The target is subunit E of the V-type ATP synthase from Clostridium perfringens.

Target sequence: MSNLNNLTSKILNDAEEKKKYILADAEAQKDKIISKKTNRAEADKEEIITKANIEAEVKKARIISNAKLSVRNDMLRAKQDVISKVFNEAIEKLQNLSNGDYKYYVISTLDSLELEGTEVIIINEKDKDIFSNEFLEALNKELESKGKKGSITLNMEGKFNGGFILDRNGIQINNTFEALINSLRGELEFEVNKVLFD

Starting binder, a nanobody: QVQLVESGGGMVQPGGSLRLSCAASGFTFSSYAMSWVRRAPGKGPEWVSTISGGGFLKNYADSVKGRFTISRDNAKNTLYLQMNSLKPEDTALYYCAAHKPFGRADHWGQGTQVTVSS

Co-folded model of the target and the binder:
Amino acid sequence: MSNLNNLTSKILNDAEEKKKYILADAEAQKDKIISKKTNRAEADKEEIITKANIEAEVKKARIISNAKLSVRNDMLRAKQDVISKVFNEAIEKLQNLSNGDYKYYVISTLDSLELEGTEVIIINEKDKDIFSNEFLEALNKELESKGKKGSITLNMEGKFNGGFILDRNGIQINNTFEALINSLRGELEFEVNKVLFD
Amino acid sequence: QVQLVESGGGMVQPGGSLRLSCAASGFTFSSYAMSWVRRAPGKGPEWVSTISGGGFLKNYADSVKGRFTISRDNAKNTLYLQMNSLKPEDTALYYCAAHKPFGRADHWGQGTQVTVSS
């Protein structure tokens, strides 16, 4: 009776110790699997964050570069608009010259030209009081005093606002205010830029 | 050598008259348009009047129109400015200038002083 009880107790204890070993080994394998998967997830997370930071820096640099280019182009456009307004204001000031200053321009320009005496002066009708019959007579007498023909005539069909065109046998010499300012623009634009922006 | 010598300036009371002369030498006077330009104290040059080489074309600044008369005598190589009804604002150093028909070269005199004051 006591020897059978000792044998039964030994079998049950061995079975319980084997059960404990199997459960401990299964827990260790579980912990090893979880640790391996956790370490891989941390590595993948770090890789994703590193890639996102690099992409953010590249995008930031691109946005800043595009913004700098846009500001530069806007500033260049604004400078050109101001320069164009300055030259347009110069044309307008010439169009609003006093009659005395306008006549001075006309006489000085005609004296600088080598007139043949047969040309047609083309003007806008608004300037007919400057280019009066008395003015044309005086101009033609001046040319005759130089040994030239005194046959300058007037055409009031000009469609420009200020100055005149000289027609010499189909060849036109443009002395309009717009042409004067435009011909000077290449020489003066650098100096005007310096005065306005430097 | 080109010379332009102004004369005839002086002191005059408001409403008075002066006649300026400009004697020219060293170039073909009748080939040049001539101008009077004045410079008041502390101010820049102001165009007054222009006359063509033959003397037929004349023009004036609005401020002097009807009071001043430009003329020339090509036989004497002399430019004139008759100034009537003078005002204190006419006080200035008056220069004559020659303008070439085909160039930008201008010849200037030394100026003659006109002073209009009570």
């Amino acid at each position: 009776m006591s020897n059978l009880n000792n044998l039964t107790s030994k079998i049950l204890n061995d079975a319980e110790e084997k059960k404990k070993y199997i459960l401990a080994d299964a827990e260790a394998q579980k912990d090893k699997i979880i640790s391996k998967k956790t370490n891989r997830a941390e590595a993948d997370k770090e890789e994703i964050i590193t890639k996102a930071n690099i992409e953010a820096e590249v995008k930031k640099a691109r946005i800043i570069s595009n913004a700098k280019l846009s500001v530069r182009n806007d500033m260049l456009r604004a400078k050109q608009d101001v320069i164009s307004k300055v030259f347009n204001e110069a044309i307008e000031k010439l169009q609003n010259l006093s009659n005395g200053d306008y006549k001075y321009y006309v006489i000085s320009t005609l004296d600088s030209l080598e007139l043949e005496g047969t040309e047609v002066i083309i003007i806008n009708e608004k300037d007919k009081d400057i280019f009066s019959n008395e003015f044309l007579e005086a101009l033609n007498k001046e040319l005759e005093s130089k040994g030239k023909k005194g046959s300058i005539t007037l055409n009031m069909e000009g469609k420009f606002n200020g100055g005149f065109i000289l027609d010499r046998n189909g060849i036109q010499i443009n002395n309009t205010f717009e042409a004067l300012i435009n011909s000077l623009r290449g020489e003066l634009e650098f100096e005007v830029n310096k005065v306005l922006f430097d | 050598q080109v010379q332009l010598v102004e004369s005839g300036g002086g002191m005059v009371q408001p409403g008075g008259s002066l006649r300026l002369s400009c004697a020219a030498s060293g170039f073909t006077f009748s080939s040049y348009a001539m101008s009077w330009v004045r410079r008041a104290p502390g101010k820049g040059p102001e165009w007054v009047s222009t006359i063509s080489g033959g003397g037929f074309l004349k023009n004036y600044a609005d401020s002097v129109k009807g009071r001043f008369t430009i003329s020339r005598d090509n036989a004497k190589n002399t430019l004139y400015l008759q100034m009537n009804s003078l005002k204190p604002e006419d006080t200035a150093l008056y220069y004559c200038a020659a303008h070439k028909p085909f160039g930008r070269a201008d010849h200037w005199g030394q100026g003659t002083q006109v002073t209009v004051s009570s």

The site is a mostly helical surface within target Ser98–Asp111 and Phe135–Lys146. All structures and binding outcomes here are computational predictions, not laboratory measurements. Numbering is sequential along each chain, and residues belong to the binder unless marked as the target's. The baseline is the best design so far; CDR1, CDR2 and CDR3 are its binding loops.

## Candidate 1

Problem: The starting baseline has no reliable pose, so its contacts are unknown. Does Gly54→Asn + Gly55→Asn + Phe102→Asn, spanning CDR2 and CDR3, leave affinity intact?

Solution: No, predicted affinity drops, and the pose stays uncertain. Losing flexible glycines or an aromatic ring may be responsible.

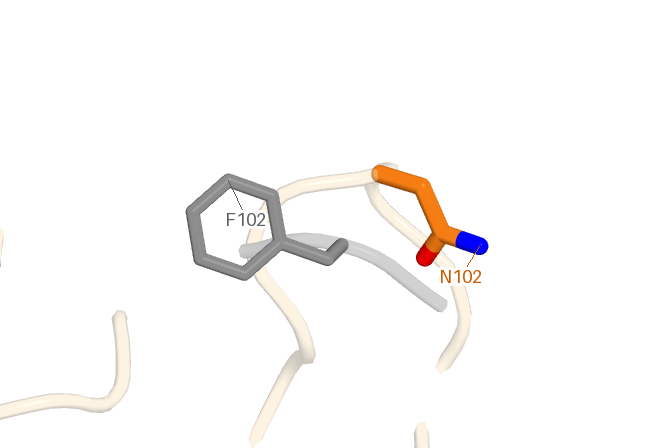
Phe102→Asn, with the old side chain gray and the new orange; target residues, otherwise blue, are too distant to appear. The close-ups each come from a single predicted structure, whose polar contacts are dashed; only those that persist from model to model count as bonds in the text.

## Candidate 2

Problem: Does Ser52→His + Gly53→Val + Leu57→Asn, all in CDR2, improve binding, or is it a liability?

Solution: It is a predicted liability. No dependable pose emerges to explain why.

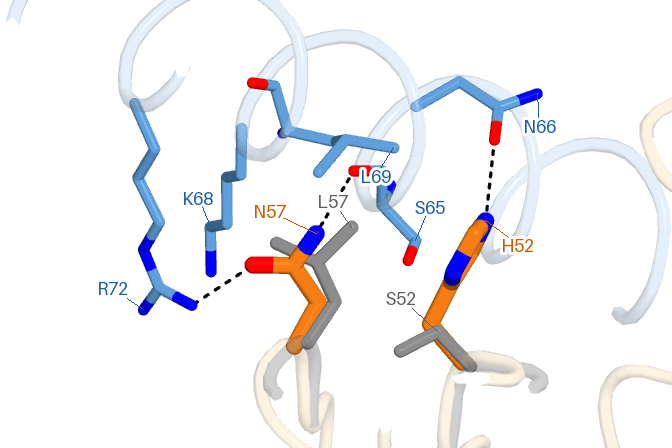
Leu57→Asn and Ser52→His, with target Ser65, Asn66, Lys68, Leu69 and Arg72.

## Candidate 3

Problem: Can you tell whether Phe56→Tyr + Phe102→Tyr, adding hydroxyls to rings in CDR2 and CDR3, damages the interface?

Solution: Predicted binding likely holds. The pose remains unsettled, and the starting design stays the baseline.

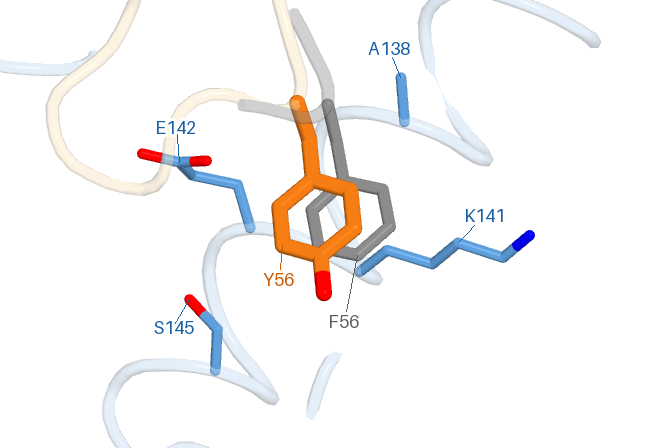
Phe56→Tyr, with target Ala138, Lys141, Glu142 and Ser145.

## Candidate 4

Problem: Does Gly54→Gln + Lys58→Asn + Asn59→Met, which removes a positive charge from CDR2, leave affinity intact?

Solution: Yes, predicted affinity is about the same. Contacts remain unclear, and the substitutions are not kept.

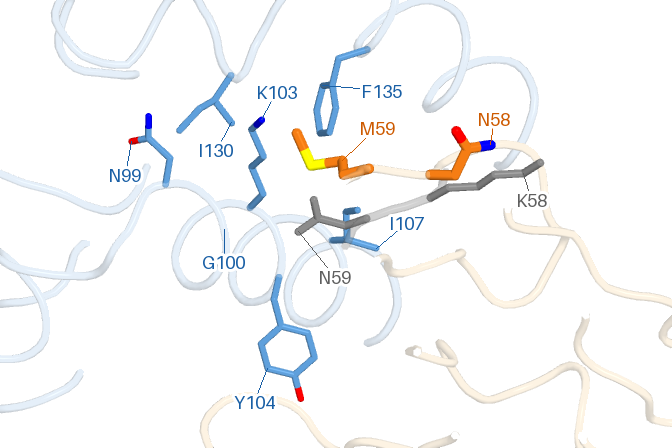
Asn59→Met and Lys58→Asn, with target Gly100, Lys103, Tyr104 and Ile107.

## Candidate 5

Problem: Does Ala33→His + Phe56→Tyr, in CDR1 and CDR2, improve binding, or is it a liability?

Solution: It greatly improves predicted binding and becomes the baseline. A defined pose appears, with His33 packing against and hydrogen-bonding to target Asp111. Tyr56 lies against target Ala138, Lys141 and Glu142, with a backbone hydrogen bond to that glutamate.

Histidine can donate a hydrogen bond to a carboxylate, while tyrosine offers a broad face to a helix. Tyr56 also appears in the neutral candidate 3, suggesting that His33 matters, but neither substitution is tested alone.

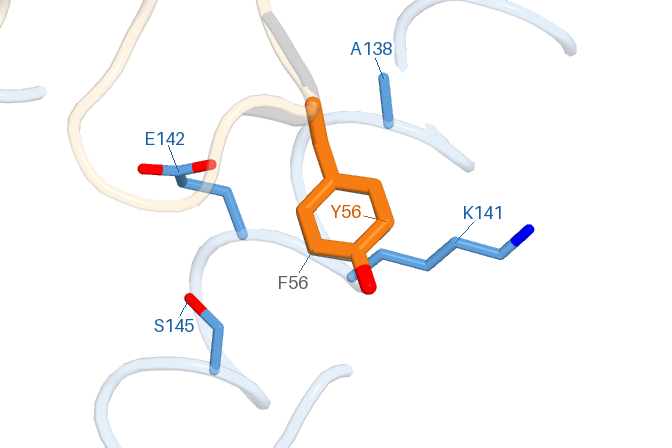
Phe56→Tyr, with target Ala138, Lys141, Glu142 and Ser145.

## Candidate 6

Problem: In CDR3, Phe102 grazes target Tyr104 and Ser108, while Arg104 has no lasting contact. Can you tell whether Phe102→Tyr + Arg104→Glu damages the interface?

Solution: Predicted binding probably suffers. Tyr102 packs against target Asp111 and Ser112 and hydrogen-bonds to their backbone, but the binder shifts. His33 trades its packing on target Asp111 for target Leu23, and Leu57 leaves target Ile107. These losses may outweigh the gains.

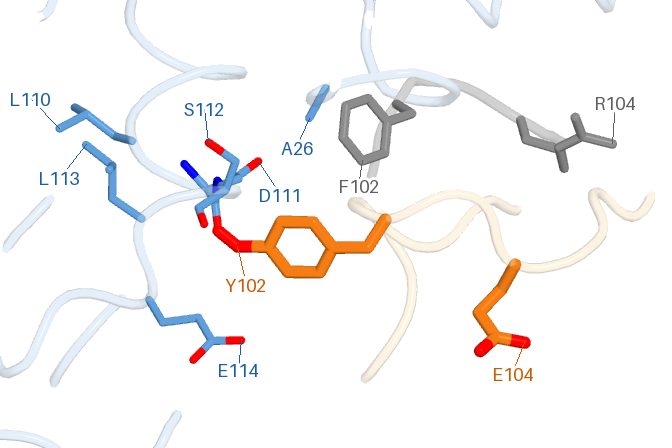
Phe102→Tyr and Arg104→Glu, with target Asp111, Ser112 and Glu114.

## Candidate 7

Problem: Gly55 and Tyr56 make backbone hydrogen bonds to target Glu142, and Leu57 covers target Ile107, Phe135, Ala138, Leu139 and Glu142. Does Gly55→Met + Tyr56→His + Leu57→Met leave affinity intact?

Solution: No, predicted affinity drops. Met57 retains the hydrophobic patch, His56 hydrogen-bonds to target Glu142, and Met55 adds packing. However, the pose moves, and binder residues 52–55 lose their hydrogen bonds to that glutamate. Bulk at position 55 may distort the loop.

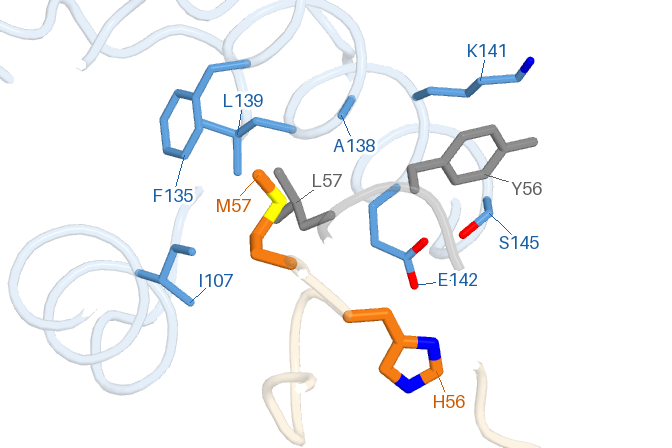
Leu57→Met and Tyr56→His, with target Ile107, Phe135, Leu139 and Glu142.

## Candidate 8

Problem: Tyr56 rests on target Ala138, Lys141 and Glu142. Asn59 touches target Lys103 and hydrogen-bonds to the backbone of target Gly100. Does Tyr56→Asn + Asn59→Trp improve binding, or is it a liability?

Solution: It is a large predicted liability, leaving no reliable pose. Asparagine probably cannot replace the ring's packing, and tryptophan may crowd a small polar contact.

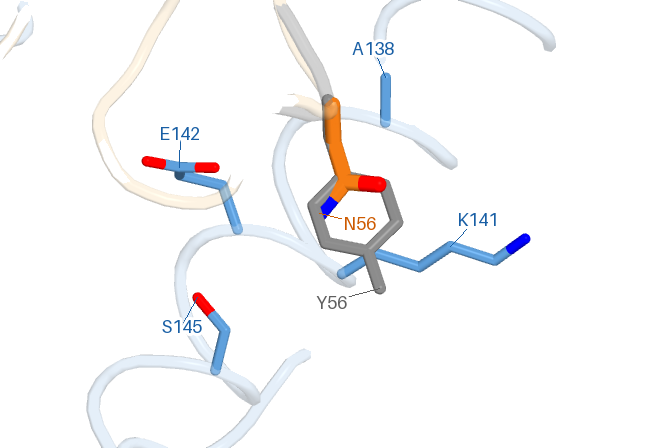
Tyr56→Asn, with target Ala138, Lys141, Glu142 and Ser145.

## Candidate 9

Problem: His33 bonds to target Asp111, Leu57 covers the hydrophobic patch, and Phe102 brushes target Tyr104 and Ser108. Can you tell whether His33→Arg + Leu57→Gln + Phe102→Leu damages the interface?

Solution: Predicted binding suffers badly, and the pose becomes uncertain. Arginine may be too long despite its complementary charge, and polar glutamine likely suits the patch poorly.

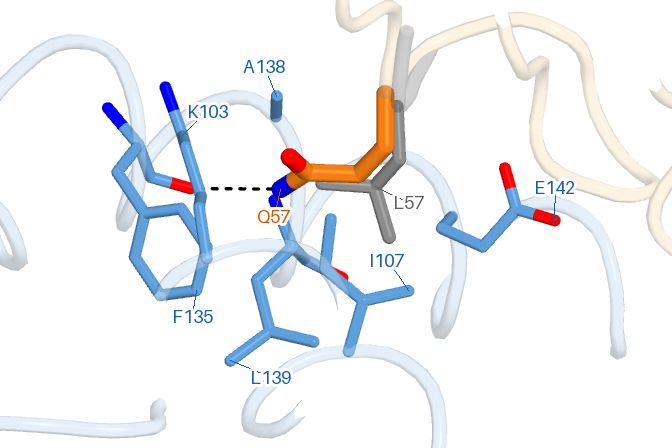
Leu57→Gln, with target Ile107, Phe135, Ala138 and Leu139.

## Candidate 10

Problem: Asn59 contacts target Gly100 and Lys103, while binder Gly103 skims target Tyr104. Does Asn59→Tyr + Gly103→Lys leave affinity intact?

Solution: No, predicted affinity drops. Tyr59 packs against target Ile107, and the new lysine finds no steady partner. The pose shifts, costing Leu57 its contact with that isoleucine, His33 its packing on target Asp111, and Gly55 its bond to target Glu142. As in candidate 8, a large ring may fit position 59 poorly.

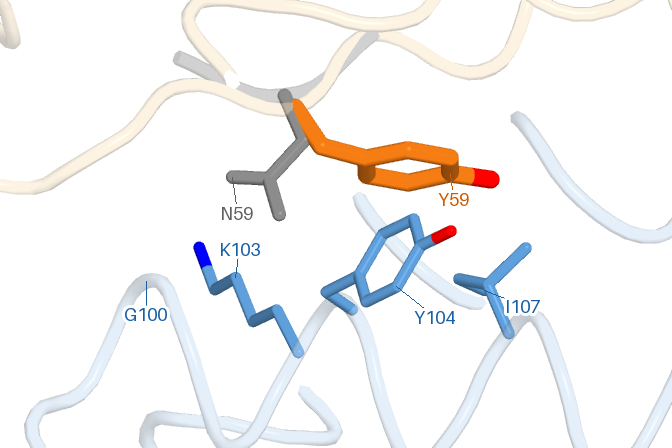
Asn59→Tyr, with target Gly100, Lys103, Tyr104 and Ile107.

## Candidate 11

Problem: Gly53 and Tyr56 make backbone hydrogen bonds to target Glu142, and Phe102 lightly touches target Tyr104 and Ser108. Does Gly53→Tyr + Tyr56→Gln + Phe102→Thr improve binding, or is it a liability?

Solution: It is a severe predicted liability, with no trustworthy pose. Crowding at position 53 and the loss of the rings at 56 and 102 are plausible causes.

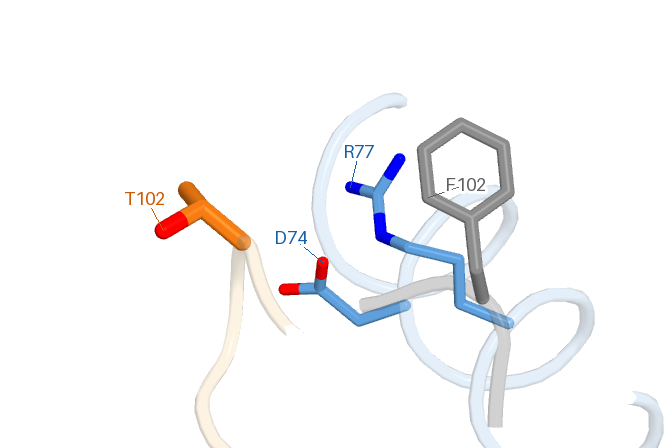
Phe102→Thr, with target Asp74 and Arg77.

## Candidate 12

Problem: Tyr56 packs around target Lys141, Phe102 grazes target Tyr104, and Arg104 lacks a steady partner. Can you tell whether Tyr56→Gly + Phe102→Tyr + Arg104→Ser damages the interface?

Solution: Predicted binding suffers greatly, and the binder has no clear placement. Glycine removes the packing surface at position 56 and may loosen CDR2, though its effect is not isolated.

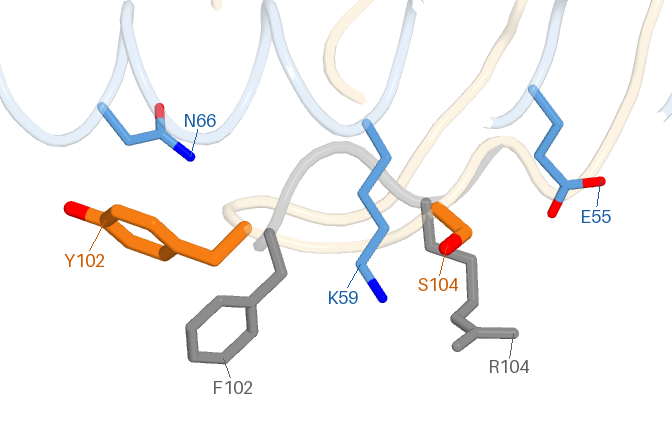
Phe102→Tyr and Arg104→Ser, with target Glu55, Lys59 and Asn66.

## Candidate 13

Problem: In CDR3, Pro101 rests against target Asp111, and Phe102 brushes target Tyr104 and Ser108. Does Pro101→Tyr + Phe102→Tyr leave affinity intact?

Solution: Predicted affinity actually increases, and this becomes the baseline. Tyr102 packs across target Tyr104, Ile107, Ser108 and Asp111, although Tyr101 only grazes target Asp111 and Leu57 loses target Ile107. Earlier candidates carrying Tyr102 bring no gain, so replacing the rigid proline may be what lets the neighbouring ring settle onto the helix.

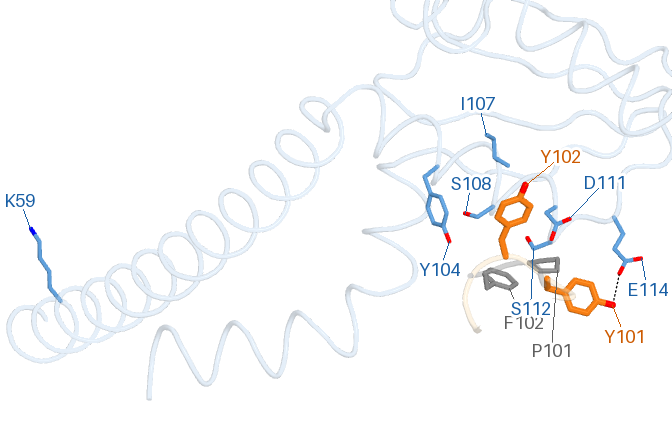
Phe102→Tyr and Pro101→Tyr, with target Tyr104, Ile107, Ser108 and Asp111.

## Candidate 14

Problem: Tyr56 lies on target Ala138, Lys141 and Glu142, Tyr101 skims target Asp111, and Arg104 has no stable contact. Does Tyr56→Gly + Tyr101→His + Arg104→Ser improve binding, or is it a liability?

Solution: It is a major predicted liability, and the pose is no longer defined. Lost packing at position 56 again seems likely, but Arg104→Ser is also shared with candidate 12 and could contribute.

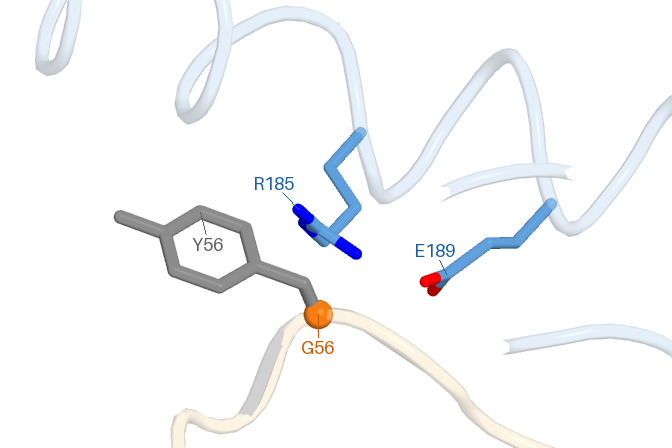
Tyr56→Gly, with target Arg185 and Glu189.

## Candidate 15

Problem: Ser52 hydrogen-bonds to target Glu142, and Tyr102 lies along the helix bearing target Ile107. Can you tell whether Ser52→Asn + Tyr102→Val damages the interface?

Solution: Predicted binding suffers sharply, with no dependable pose. Asparagine may not match serine's short hydrogen-bonding reach, and valine probably covers too little of the helix.

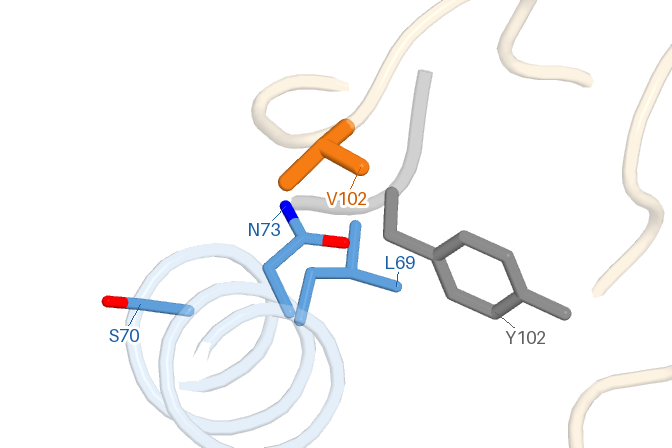
Tyr102→Val, with target Leu69, Ser70 and Asn73.

## Candidate 16

Problem: Gly53 makes a backbone hydrogen bond to target Glu142, while Ser31 in CDR1 and His99 in CDR3 have no steady contacts. Does Ser31→Lys + Gly53→Ser + His99→Ser leave affinity intact?

Solution: Predicted affinity actually rises slightly, and the substitutions are kept. Ser53 hydrogen-bonds to target Lys146 instead, and Tyr56 gains packing on target Ser145. Binder Lys31 and Ser99 make no lasting contact. The small hydroxyl at position 53 may help by reaching the lysine without crowding the loop, though it is not tested alone.

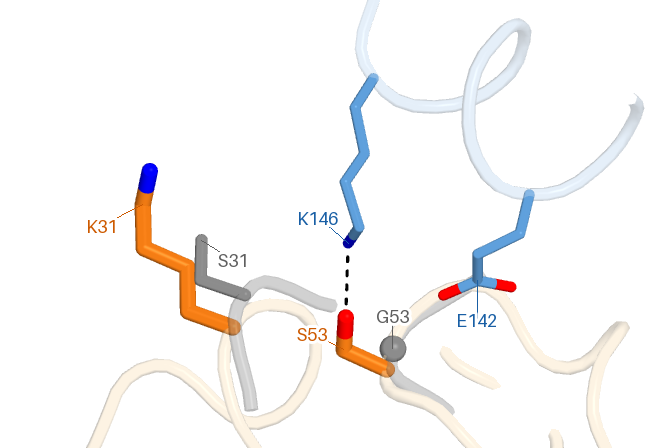
Gly53→Ser and Ser31→Lys, with target Glu142 and Lys146.

## What the target wants

Candidate 16 is the best design overall, carrying Ser31→Lys + Ala33→His + Gly53→Ser + Phe56→Tyr + His99→Ser + Pro101→Tyr + Phe102→Tyr. Its predicted binding is far better than the starting design's, with moderate confidence in the modelled interface.

Final sequence: QVQLVESGGGMVQPGGSLRLSCAASGFTFSKYHMSWVRRAPGKGPEWVSTISSGGYLKNYADSVKGRFTISRDNAKNTLYLQMNSLKPEDTALYYCAASKYYGRADHWGQGTQVTVSS

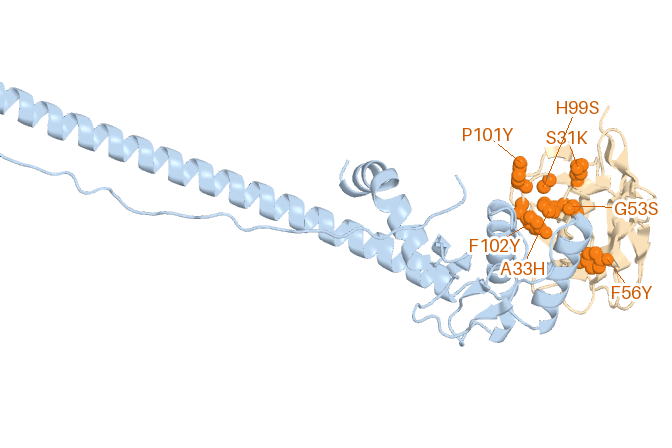
The final complex, with the target pale blue, the binder pale orange and side chains that differ from the start as orange spheres.

The predictions favor a compact CDR2 around target Glu142, which takes hydrogen bonds from Ser52 and the backbone of Gly54, Gly55 and Tyr56, while Ser53 reaches target Lys146. They also favor tyrosine's broad ring at 56 and hydrophobic leucine at 57, which in the final model covers target Ile107, Phe135, Ala138 and Leu139.

Across the site, they favor His33 as a hydrogen-bond partner for target Asp111, and Tyr102 lying along that helix with Tyr101 beside it. Small, polar Asn59 bonds to the backbone of target Gly100, as does framework Asp62, while framework Trp47 packs against target Tyr104.

The predictions argue against larger side chains at 52 and 55, bulky rings at 53 and 59, polar residues at 57, and giving up the large aromatics at 56 and 102. Because the substitutions come in groups, each of these preferences remains an inference.